Q: The target is the ferritin-like diiron domain-containing protein from Actinomycetota bacterium.
Target sequence: MQTQEIIDLLNKDRANELIAILQYMNHHYRVTGENFTALQDMFKELGIVEMRHAEKLAERISLLGGEPVSRTDALKETTNLTVQDPSQPNQMVEANLDYERMAINDYTDHIKMIGSNDPVTTRILEDILAEEEEHANNLQSWLGTDENAFELRAAG
Starting binder, the first reference: MSDFDLSDENQEALFLIAEYFVDAFFDALDKNGDPDDFDPPLDFDELDDIVEDHGFNPFEVRRFLLRR

Co-folded model of the target and the binder:
């Protein structure tokens, strides 16, 4: 695998991370009220982790001799993701879980494609992947809380 | 995209916001050293200038982020 192909994969990953930052922070600002303080905090914490991912990817791209894609029109062409902004808190959690599942699949695939061709990049992506799996677990756990279970029983 | 009505043109502007958050976070980390204390500013005057300079409508972008 050529170095430019690795840079292209990392730029796609970084563009996806920028969408994740926006989605988590938007949901952090929109989920309000005393009943959702823990969810507000979780969305902010996860958004901050994605900010660290975006920076690690940019640093690696630059070290490999590439440039992080920064123009807005180029970023829009680099990712297929758009910010999902549903109205209800459970739907926000589901949308973020959908992102995490996509990210887990993409990072897993990129790790396989790069492999021993660039062990340092592979390690960076493995560390990010581990954190995305933790995010998916946290979001899934929130969906199983007593509050969510109460809403399901009340609807049923 | 179906759950909110931000124009497709303004979706590009959202990347400016994402980069602003990343820059603000790492600037705060350099000054403070504690990422848990990071609290993004609610005043978007600098962000409005960046958004306008790139040809986007800052009022639409703010409305998306601050829908209260």
């Amino acid at each position: 695998m050529q170095t430019q192909e690795i840079i292209d994969l990392l730029n796609k990953d970084r563009a996806n991370e920028l969408i994740a930052i926006l989605q988590y922070m938007n949901h952090h600002y929109r989920v309000t009220g005393e009943n959702f303080t823990a969810l507000q905090d979780m969305f902010k914490e996860l958004g901050i982790v994605e900010m660290r991912h975006a920076e690690k990817l940019a640093e690696r791209i630059s070290l490999l001799g590439g440039e992080p894609v920064s123009r807005t029109d180029a970023l829009k062409e680099t990712t297929n993701l758009t910010v999902q902004d549903p109205s209800q808190p459970n739907q926000m959690v589901e949308a973020n879980l959908d992102y995490e599942r996509m990210a887990i699949n993409d990072y897993t695939d990129h790790i396989k494609m790069i492999g021993s061709n660039d062990p340092v990049t592979t390690r960076i992506l493995e560390d990010i992947l581990a954190e995305e799996e933790e995010h998916a677990n946290n979001l899934q756990s929130w969906l199983g809380t007593d509050e969510n279970a109460f809403e399901l029983r009340a609807a049923g | 995209m179906s759950d909110f009505d931000l124009s497709d043109e303004n979706q590009e502007a959202l990347f400016l916001i994402a980069e602003y958050f990343v820059d603000a976070f790492f600037d705060a980390l350099d000054k403070n050293g504690d990422p848990d204390d990071f609290d993004p500013p609610l005043d978007f005057d600098e962000l409005d200038d960046i958004v306008e300079d790139h040809g986007f409508n800052p009022f639409e972008v703010r409305r998306f982020l601050l829908r209260r």
Structures and binding verdicts alike are computed here, with nothing measured. Take L66→F first. L66 is on the binder's helix 3 and makes no steady contact with the target. Is L66→F a gain-of-affinity substitution?

A: Yes, predicted affinity improves, and by a large margin. F66 now packs against the target's Y29, where L66 reached nothing. The likely reason is that a larger, aromatic side chain suits an aromatic neighbour. On helix 1, E12 also gains hydrogen bonds to the target's T72 and to the backbone of D73, though its charge sits near D73's like charge. F66 is carried into the reference.

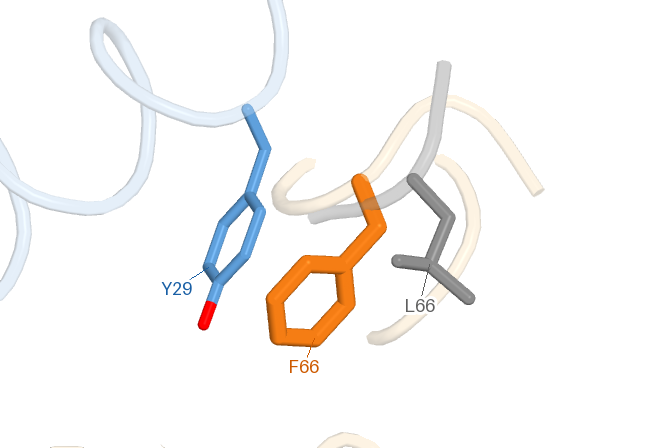
L66→F in close-up, with the old side chain gray, the new one orange and the target's Y29 blue. Each close-up shows one of several predicted models, with close polar atoms joined by dashes; the description keeps to bonds found in a majority of the models.

Q: Now E12 itself, on helix 1. In the reference it packs on the target's T72 and D73 and hydrogen-bonds to T72 and to the backbone of D73. What's the effect of E12→N on binding to the target?

A: Negative, by the prediction; the loss is plain. N12 still packs on T72 and now on K76, but both of E12's hydrogen bonds are gone. Neighbouring Q11 picks up one to K76, which doesn't make up for it. Asparagine is shorter and uncharged, so it probably serves this polar patch less well, even though it removes the like charge beside D73. The reference keeps E12.

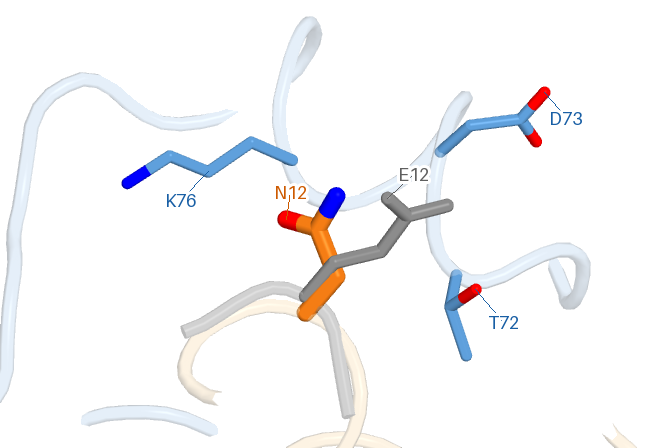
E12→N in close-up, with the target's T72, D73 and K76.

Q: F38 lies in the loop after helix 1. Its ring packs on the target's I48 and M51, and its backbone hydrogen-bonds to K44. I'd be much obliged if you could tell me whether F38→L improves the affinity of this binder for the target.

A: No, predicted affinity drops plainly. L38 makes only slight contact with K44 and I48, and the backbone hydrogen bond disappears. The smaller, non-aromatic side chain probably fills the space beside I48 and M51 less well. F38 stays in the reference.

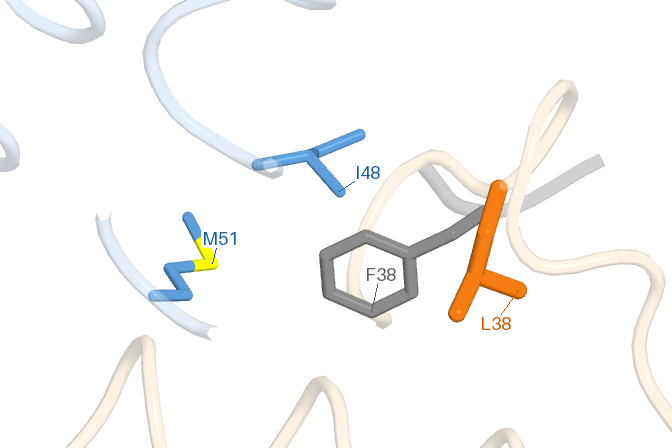
F38→L in close-up, with the target's I48 and M51.

Q: E19 sits in the middle of helix 1, forming a salt bridge with the target's R14 and packing on L18. Would you expect E19→P to destabilise the binder–target complex?

A: Yes, the complex is likely destabilised, and the predicted loss is large. The model no longer places the binder reliably, so no new contacts can be read from it. Proline fits poorly inside a helix and carries no charge to pair with R14; either could be behind the loss. E19 remains.

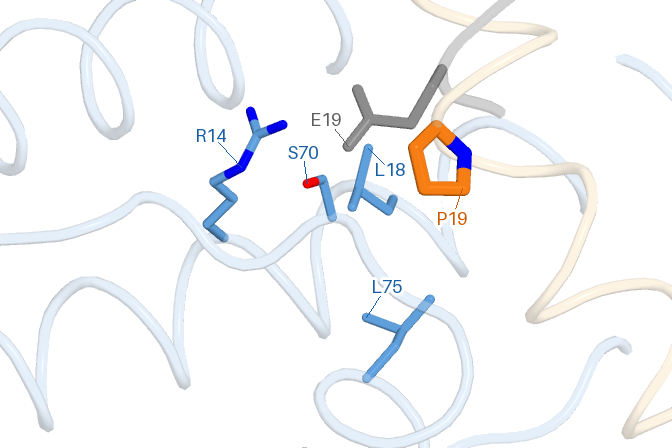
E19→P in close-up, with the target's R14, L18, S70 and L75.

Q: Next, four at once: E12→L + L14→E + F38→M + P40→A. On helix 1, E12 has its hydrogen bonds to the target's T72 and D73, and L14 packs on L22 and V83. In the loop, F38 packs on I48 and M51, and P40 on M25. Is this a gain-of-affinity combination?

A: No, it is predicted to reduce affinity greatly. The modelled placement is too uncertain to say what the new side chains touch. One plausible factor is that L14→E puts a charge where a greasy side chain had met greasy L22 and V83, but the four substitutions can't be separated. None is kept.

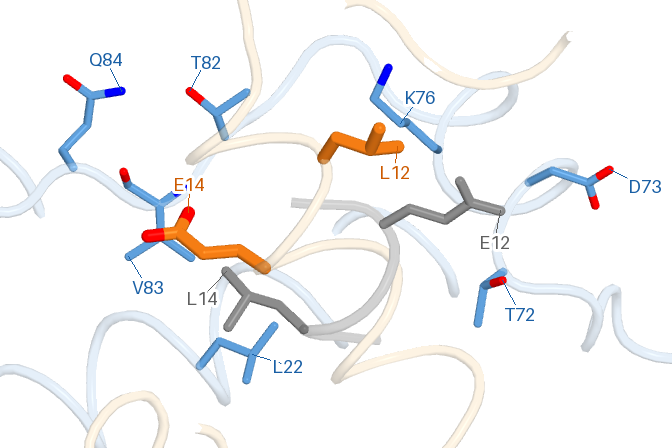
E12→L and L14→E in close-up, the variant laid onto the reference's pose, with the target's L22, T72, D73, K76, T82, V83 and Q84.

Q: Back to E19, with its salt bridge to the target's R14 and its packing on L18. What's the effect of E19→Y on binding to the target?

A: Negative, as modelled, and plainly so. Y19 is not idle: it packs on L18 and L75 and hydrogen-bonds to the backbone of V69 and S70. What it can't do is pair its charge with R14, and that loss probably outweighs the new contacts. The reference still has E19.

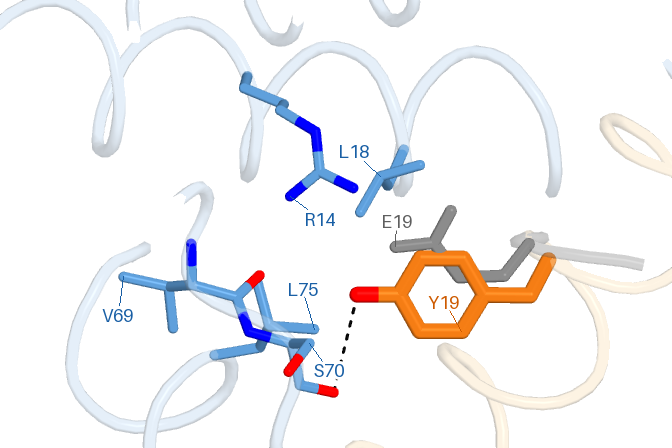
E19→Y in close-up, with the target's R14, L18, V69, S70 and L75.

Q: S2 is in the binder's leading loop and only grazes the target's D85. I'd be much obliged if you could tell me whether S2→R improves the affinity of this binder for the target.

A: No, affinity is predicted to drop plainly. R2 finds no steady partner on the target, not even the acidic D85. Elsewhere, E12 loses its hydrogen bonds to T72 and the D73 backbone, while D8 gains packing on K76. Why a change at S2 should go with that shift isn't clear from the contacts. S2 stays.

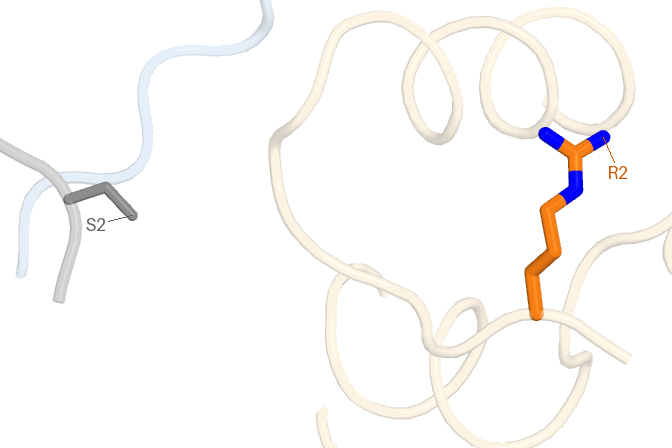
S2→R in close-up, the old binder laid onto the new pose; no target residue is close enough to be drawn.

Q: F25, on helix 1, packs on the target's I48, M51 and R52. Would you expect F25→Y to destabilise the binder–target complex?

A: No, complex stability likely stays about the same. Y25 keeps all three packing partners and adds a hydrogen bond to R52, while L14 lets go of V83. The ring is retained, which probably explains why the change is tolerated; the extra hydrogen bond brings no predicted gain. With nothing won, the reference keeps F25.

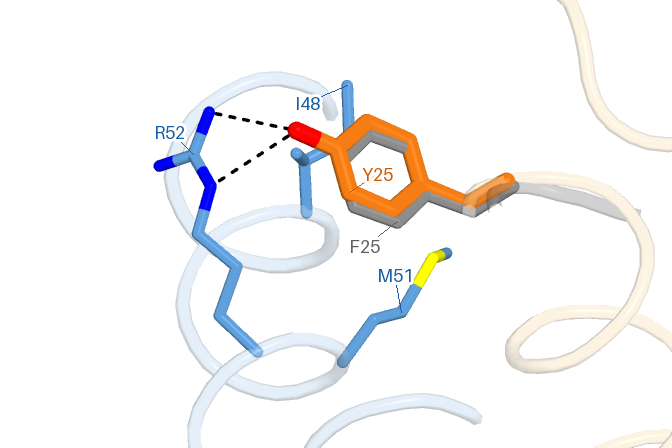
F25→Y in close-up, with the target's I48, M51 and R52.

Q: F15, near the start of helix 1, packs on five target residues: L18, I19, L75, K76 and T79. Is F15→I a gain-of-affinity substitution?

A: No, it is predicted to reduce affinity, and by a large amount. I15 holds on to L18 and L75 but loses I19, K76 and T79. Isoleucine is just as greasy but smaller and has no ring, so it probably fills this site poorly. F15 is retained.

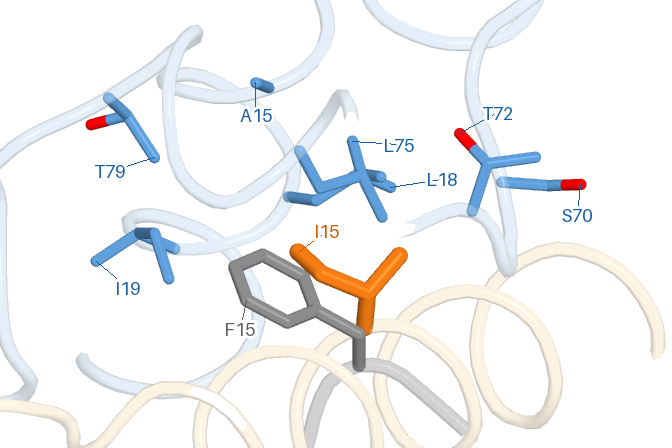
F15→I in close-up, with the target's A15, L18, I19, S70, T72, L75 and T79.

Q: L29 is towards the end of helix 1 and has no steady contact with the target. What's the effect of L29→R on binding to the target?

A: Positive, by the prediction, and the gain is plain. R29 forms salt bridges with the target's E55 and E59. A positive charge facing two negative ones is the likely reason, and it seems to outweigh some lost packing by V22 on M51 and F26 on R52. R29 joins F66 in the reference.

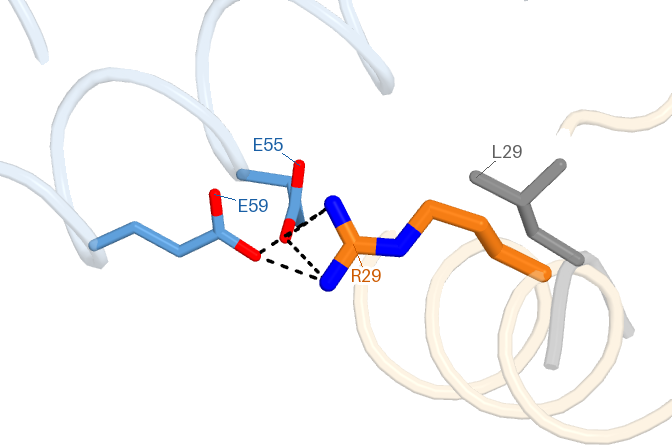
L29→R in close-up, the old binder laid onto the new pose, with the target's E55 and E59.

Q: H54, on helix 2, doesn't steadily touch the target. I'd be much obliged if you could tell me whether H54→I improves the affinity of this binder for the target.

A: No, affinity is predicted to drop, and by a lot. I54 doesn't touch the target either. Other positions change: E12 loses its hydrogen bond to the D73 backbone and F64 its packing on V83, while V22 regains M51. These shifts don't really account for so large a loss, so the cause stays open. H54 remains.

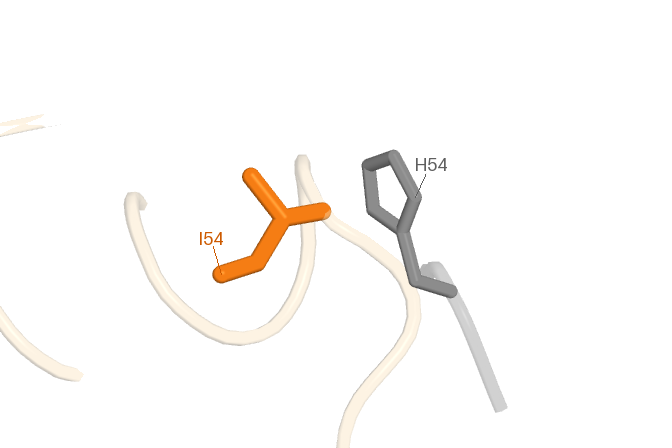
H54→I in close-up, the old binder laid onto the new pose; no target residue is close enough to be drawn.

Q: Another set of four: F4→Q + L14→M + I17→V + E19→R. F4, in the leading loop, has no steady contact in the reference. On helix 1, L14 packs on the target's L22 and V83, I17 packs on L22, and E19 pairs with R14. Would you expect this variant to destabilise the binder–target complex?

A: Yes, the complex is likely destabilised, with a large predicted loss. Q4 touches nothing steadily, M14 keeps L22 but not V83, and V17 keeps L22. R19 packs on S70 and hydrogen-bonds to its backbone, but the salt bridge to R14 is gone. Putting a positive charge near R14 is a likely contributor, though the set doesn't isolate it. The reference is unchanged.

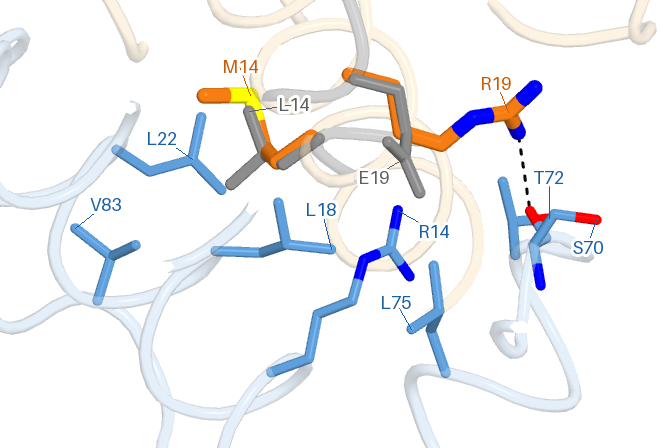
L14→M and E19→R in close-up, with the target's R14, L18, L22, S70, T72, L75 and V83.

Q: Now M1→L + D8→W + E12→S + D39→W. M1 has no steady contact. D8 forms a salt bridge with the target's K76, E12 hydrogen-bonds to T72 and the D73 backbone, and D39, in the loop after helix 1, forms a salt bridge with K44. Is this a gain-of-affinity combination?

A: No, predicted affinity falls sharply. The binder's modelled placement is unreliable, so the new contacts can't be described. The set removes three acidic side chains, two of them paired with target lysines, which probably hurts; how the loss divides among the four is unknown. All four original residues stay.

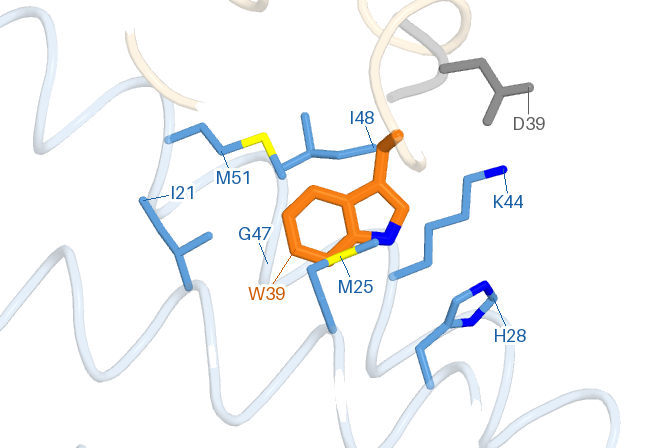
D39→W in close-up, the variant laid onto the reference's pose, with the target's I21, M25, H28, K44, G47, I48 and M51.

Q: Next is A28→F + P35→E + D39→E + D53→S. A28 on helix 1, P35 in the following loop and D53 on helix 2 have no steady target contact; D39 pairs with the target's K44. What's the effect of this variant on binding to the target?

A: Positive, as predicted, and plainly so. E35 forms a salt bridge with R52 and packs on it. E39 keeps the salt bridge with K44 and adds packing. F28 and S53 still touch nothing steadily, and E12 loses its hydrogen bond to the D73 backbone. The new acidic partner for R52 is a reasonable explanation, but the four were never tested apart. All four enter the reference, alongside F66 and R29.

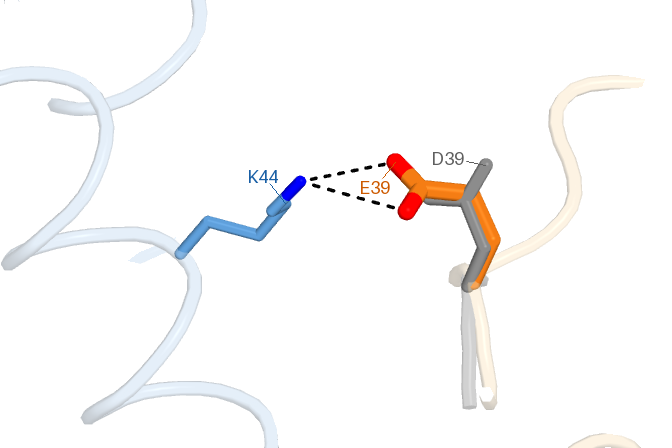
D39→E in close-up, with the target's K44.

Q: L6, in the leading loop, makes no steady target contact. I'd be much obliged if you could tell me whether L6→Q improves the affinity of this binder for the target.

A: No, predicted affinity is about steady. Q6 does hydrogen-bond to the backbone of the target's V83, and D8 regains its salt bridge with K76. The contacts alone would suggest a gain, and they don't show why none is predicted. L6 stays in the reference.

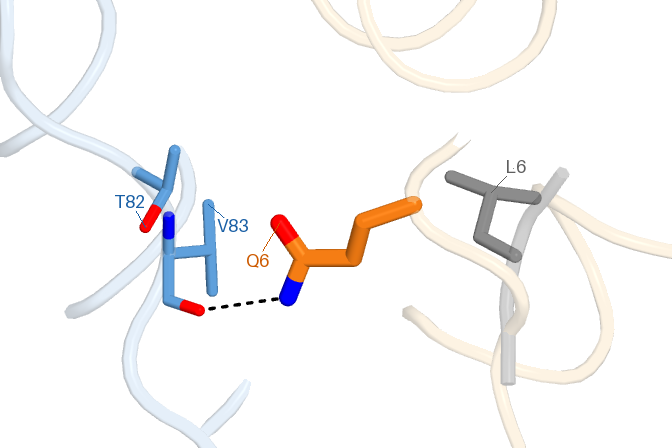
L6→Q in close-up, the old binder laid onto the new pose, with the target's T82 and V83.

Q: F59, on helix 3, has no steady contact with the target. Would you expect F59→K to destabilise the binder–target complex?

A: No, complex stability likely stays about the same. K59 doesn't reach the target either, which fits the flat result. E12 recovers its hydrogen bond to the D73 backbone, along with the nearby like charge, without any predicted benefit. F59 is kept.

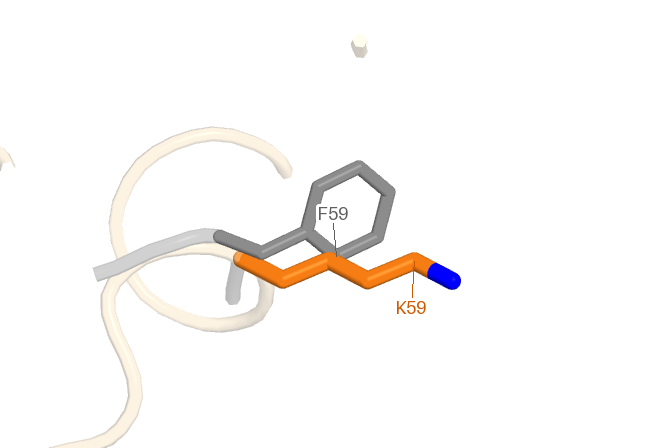
F59→K in close-up; no target residue is close enough to be drawn.

Q: Then A18→Y + E19→L + R29→Y + F64→L. On helix 1, A18 packs on the target's L18 and L22, E19 pairs with R14, and R29 pairs with E55 and E59. On helix 3, F64 packs on V83. Is this a gain-of-affinity combination?

A: No, it is predicted to reduce affinity greatly. The pose can't be trusted, so the new contacts are unknown. Two charged residues that pair with the target become uncharged, a likely part of the loss, but the bulkier Y18 and smaller L64 may matter too. None is adopted.

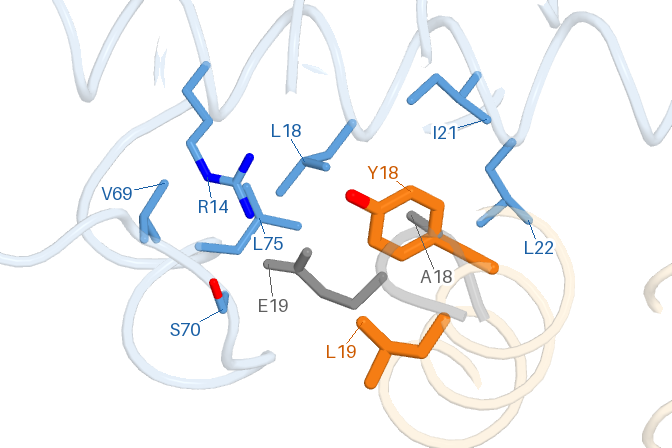
A18→Y and E19→L in close-up, with the target's R14, L18, I21, L22, V69, S70 and L75.

Q: And E12→P + I17→V + P40→V + F66→H? E12 hydrogen-bonds to the target's T72 and packs on T72, D73 and K76. I17 packs on L22, P40 on M25, K44, I48 and M51, and F66 on Y29. What's the effect of this variant on binding to the target?

A: Negative, by the prediction, and strongly so. P12 keeps T72 and K76 but loses the hydrogen bond. V17 stays on L22. V40 packs on M25 and Y29, with a backbone hydrogen bond to Y29, but gives up K44, I48 and M51. H66 loses Y29 altogether. Lost packing and polar contacts probably both contribute, in shares that can't be told apart. The reference stands.

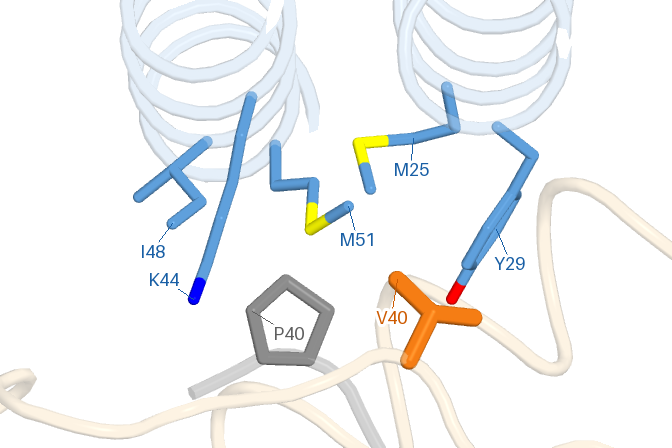
P40→V in close-up, with the target's M25, Y29, K44, I48 and M51.

Q: Which design is best overall, then?

A: The reference carrying L66→F, L29→R, A28→F, P35→E, D39→E and D53→S. It is predicted to bind far better than the starting design.
Final binder: MSDFDLSDENQEALFLIAEYFVDAFFDFRDKNGDEDDFEPPLDFDELDDIVESHGFNPFEVRRFLFRR

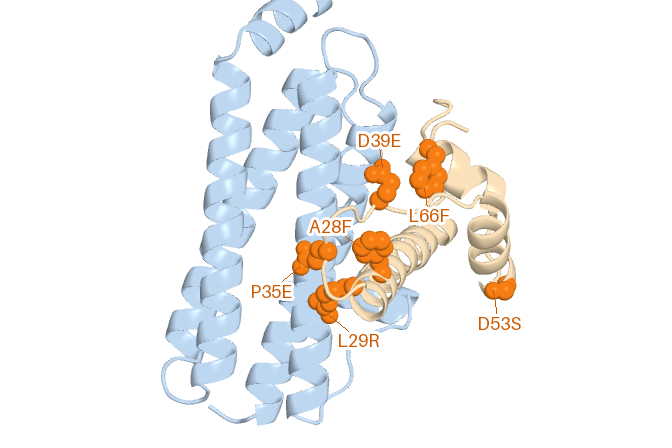
The whole final complex, target pale blue and binder pale orange, with the side chains that differ from the start as orange spheres.

Q: What does this target want from a binder?

A: The predictions favor a greasy, partly aromatic face on helix 1, framed by charges that match the target's. F15 should stay large and aromatic against L18, I19, L75, K76 and T79. F25 needs a ring, phenylalanine or tyrosine, beside I48, M51 and R52. F38 in the loop does better than leucine against I48 and M51. On helix 3, phenylalanine at 66 suits Y29.

Charge is the other half. Position 19 favors glutamate facing R14: tyrosine and proline each lose on their own, and arginine and leucine appear only in losing sets. Position 12 favors glutamate over asparagine near T72 and K76. Position 29 favors arginine, facing E55 and E59. Acidic residues at 35 and 39 suit R52 and K44, though the gain there came with two other substitutions.

The evidence is weaker for L14, I17, A18, P40 and F64, which were changed only in groups. Keeping L14 greasy, A18 small and P40 in place is the cautious choice.

Avoid proline within helix 1, and avoid trading a matched charge for extra packing. Don't simply count contacts, either: Y19 and Q6 both gain some without a predicted benefit. Nor is a residue free to change because it misses the target. F59→K is neutral, but S2→R and H54→I are predicted to cost affinity for reasons the contacts leave unexplained.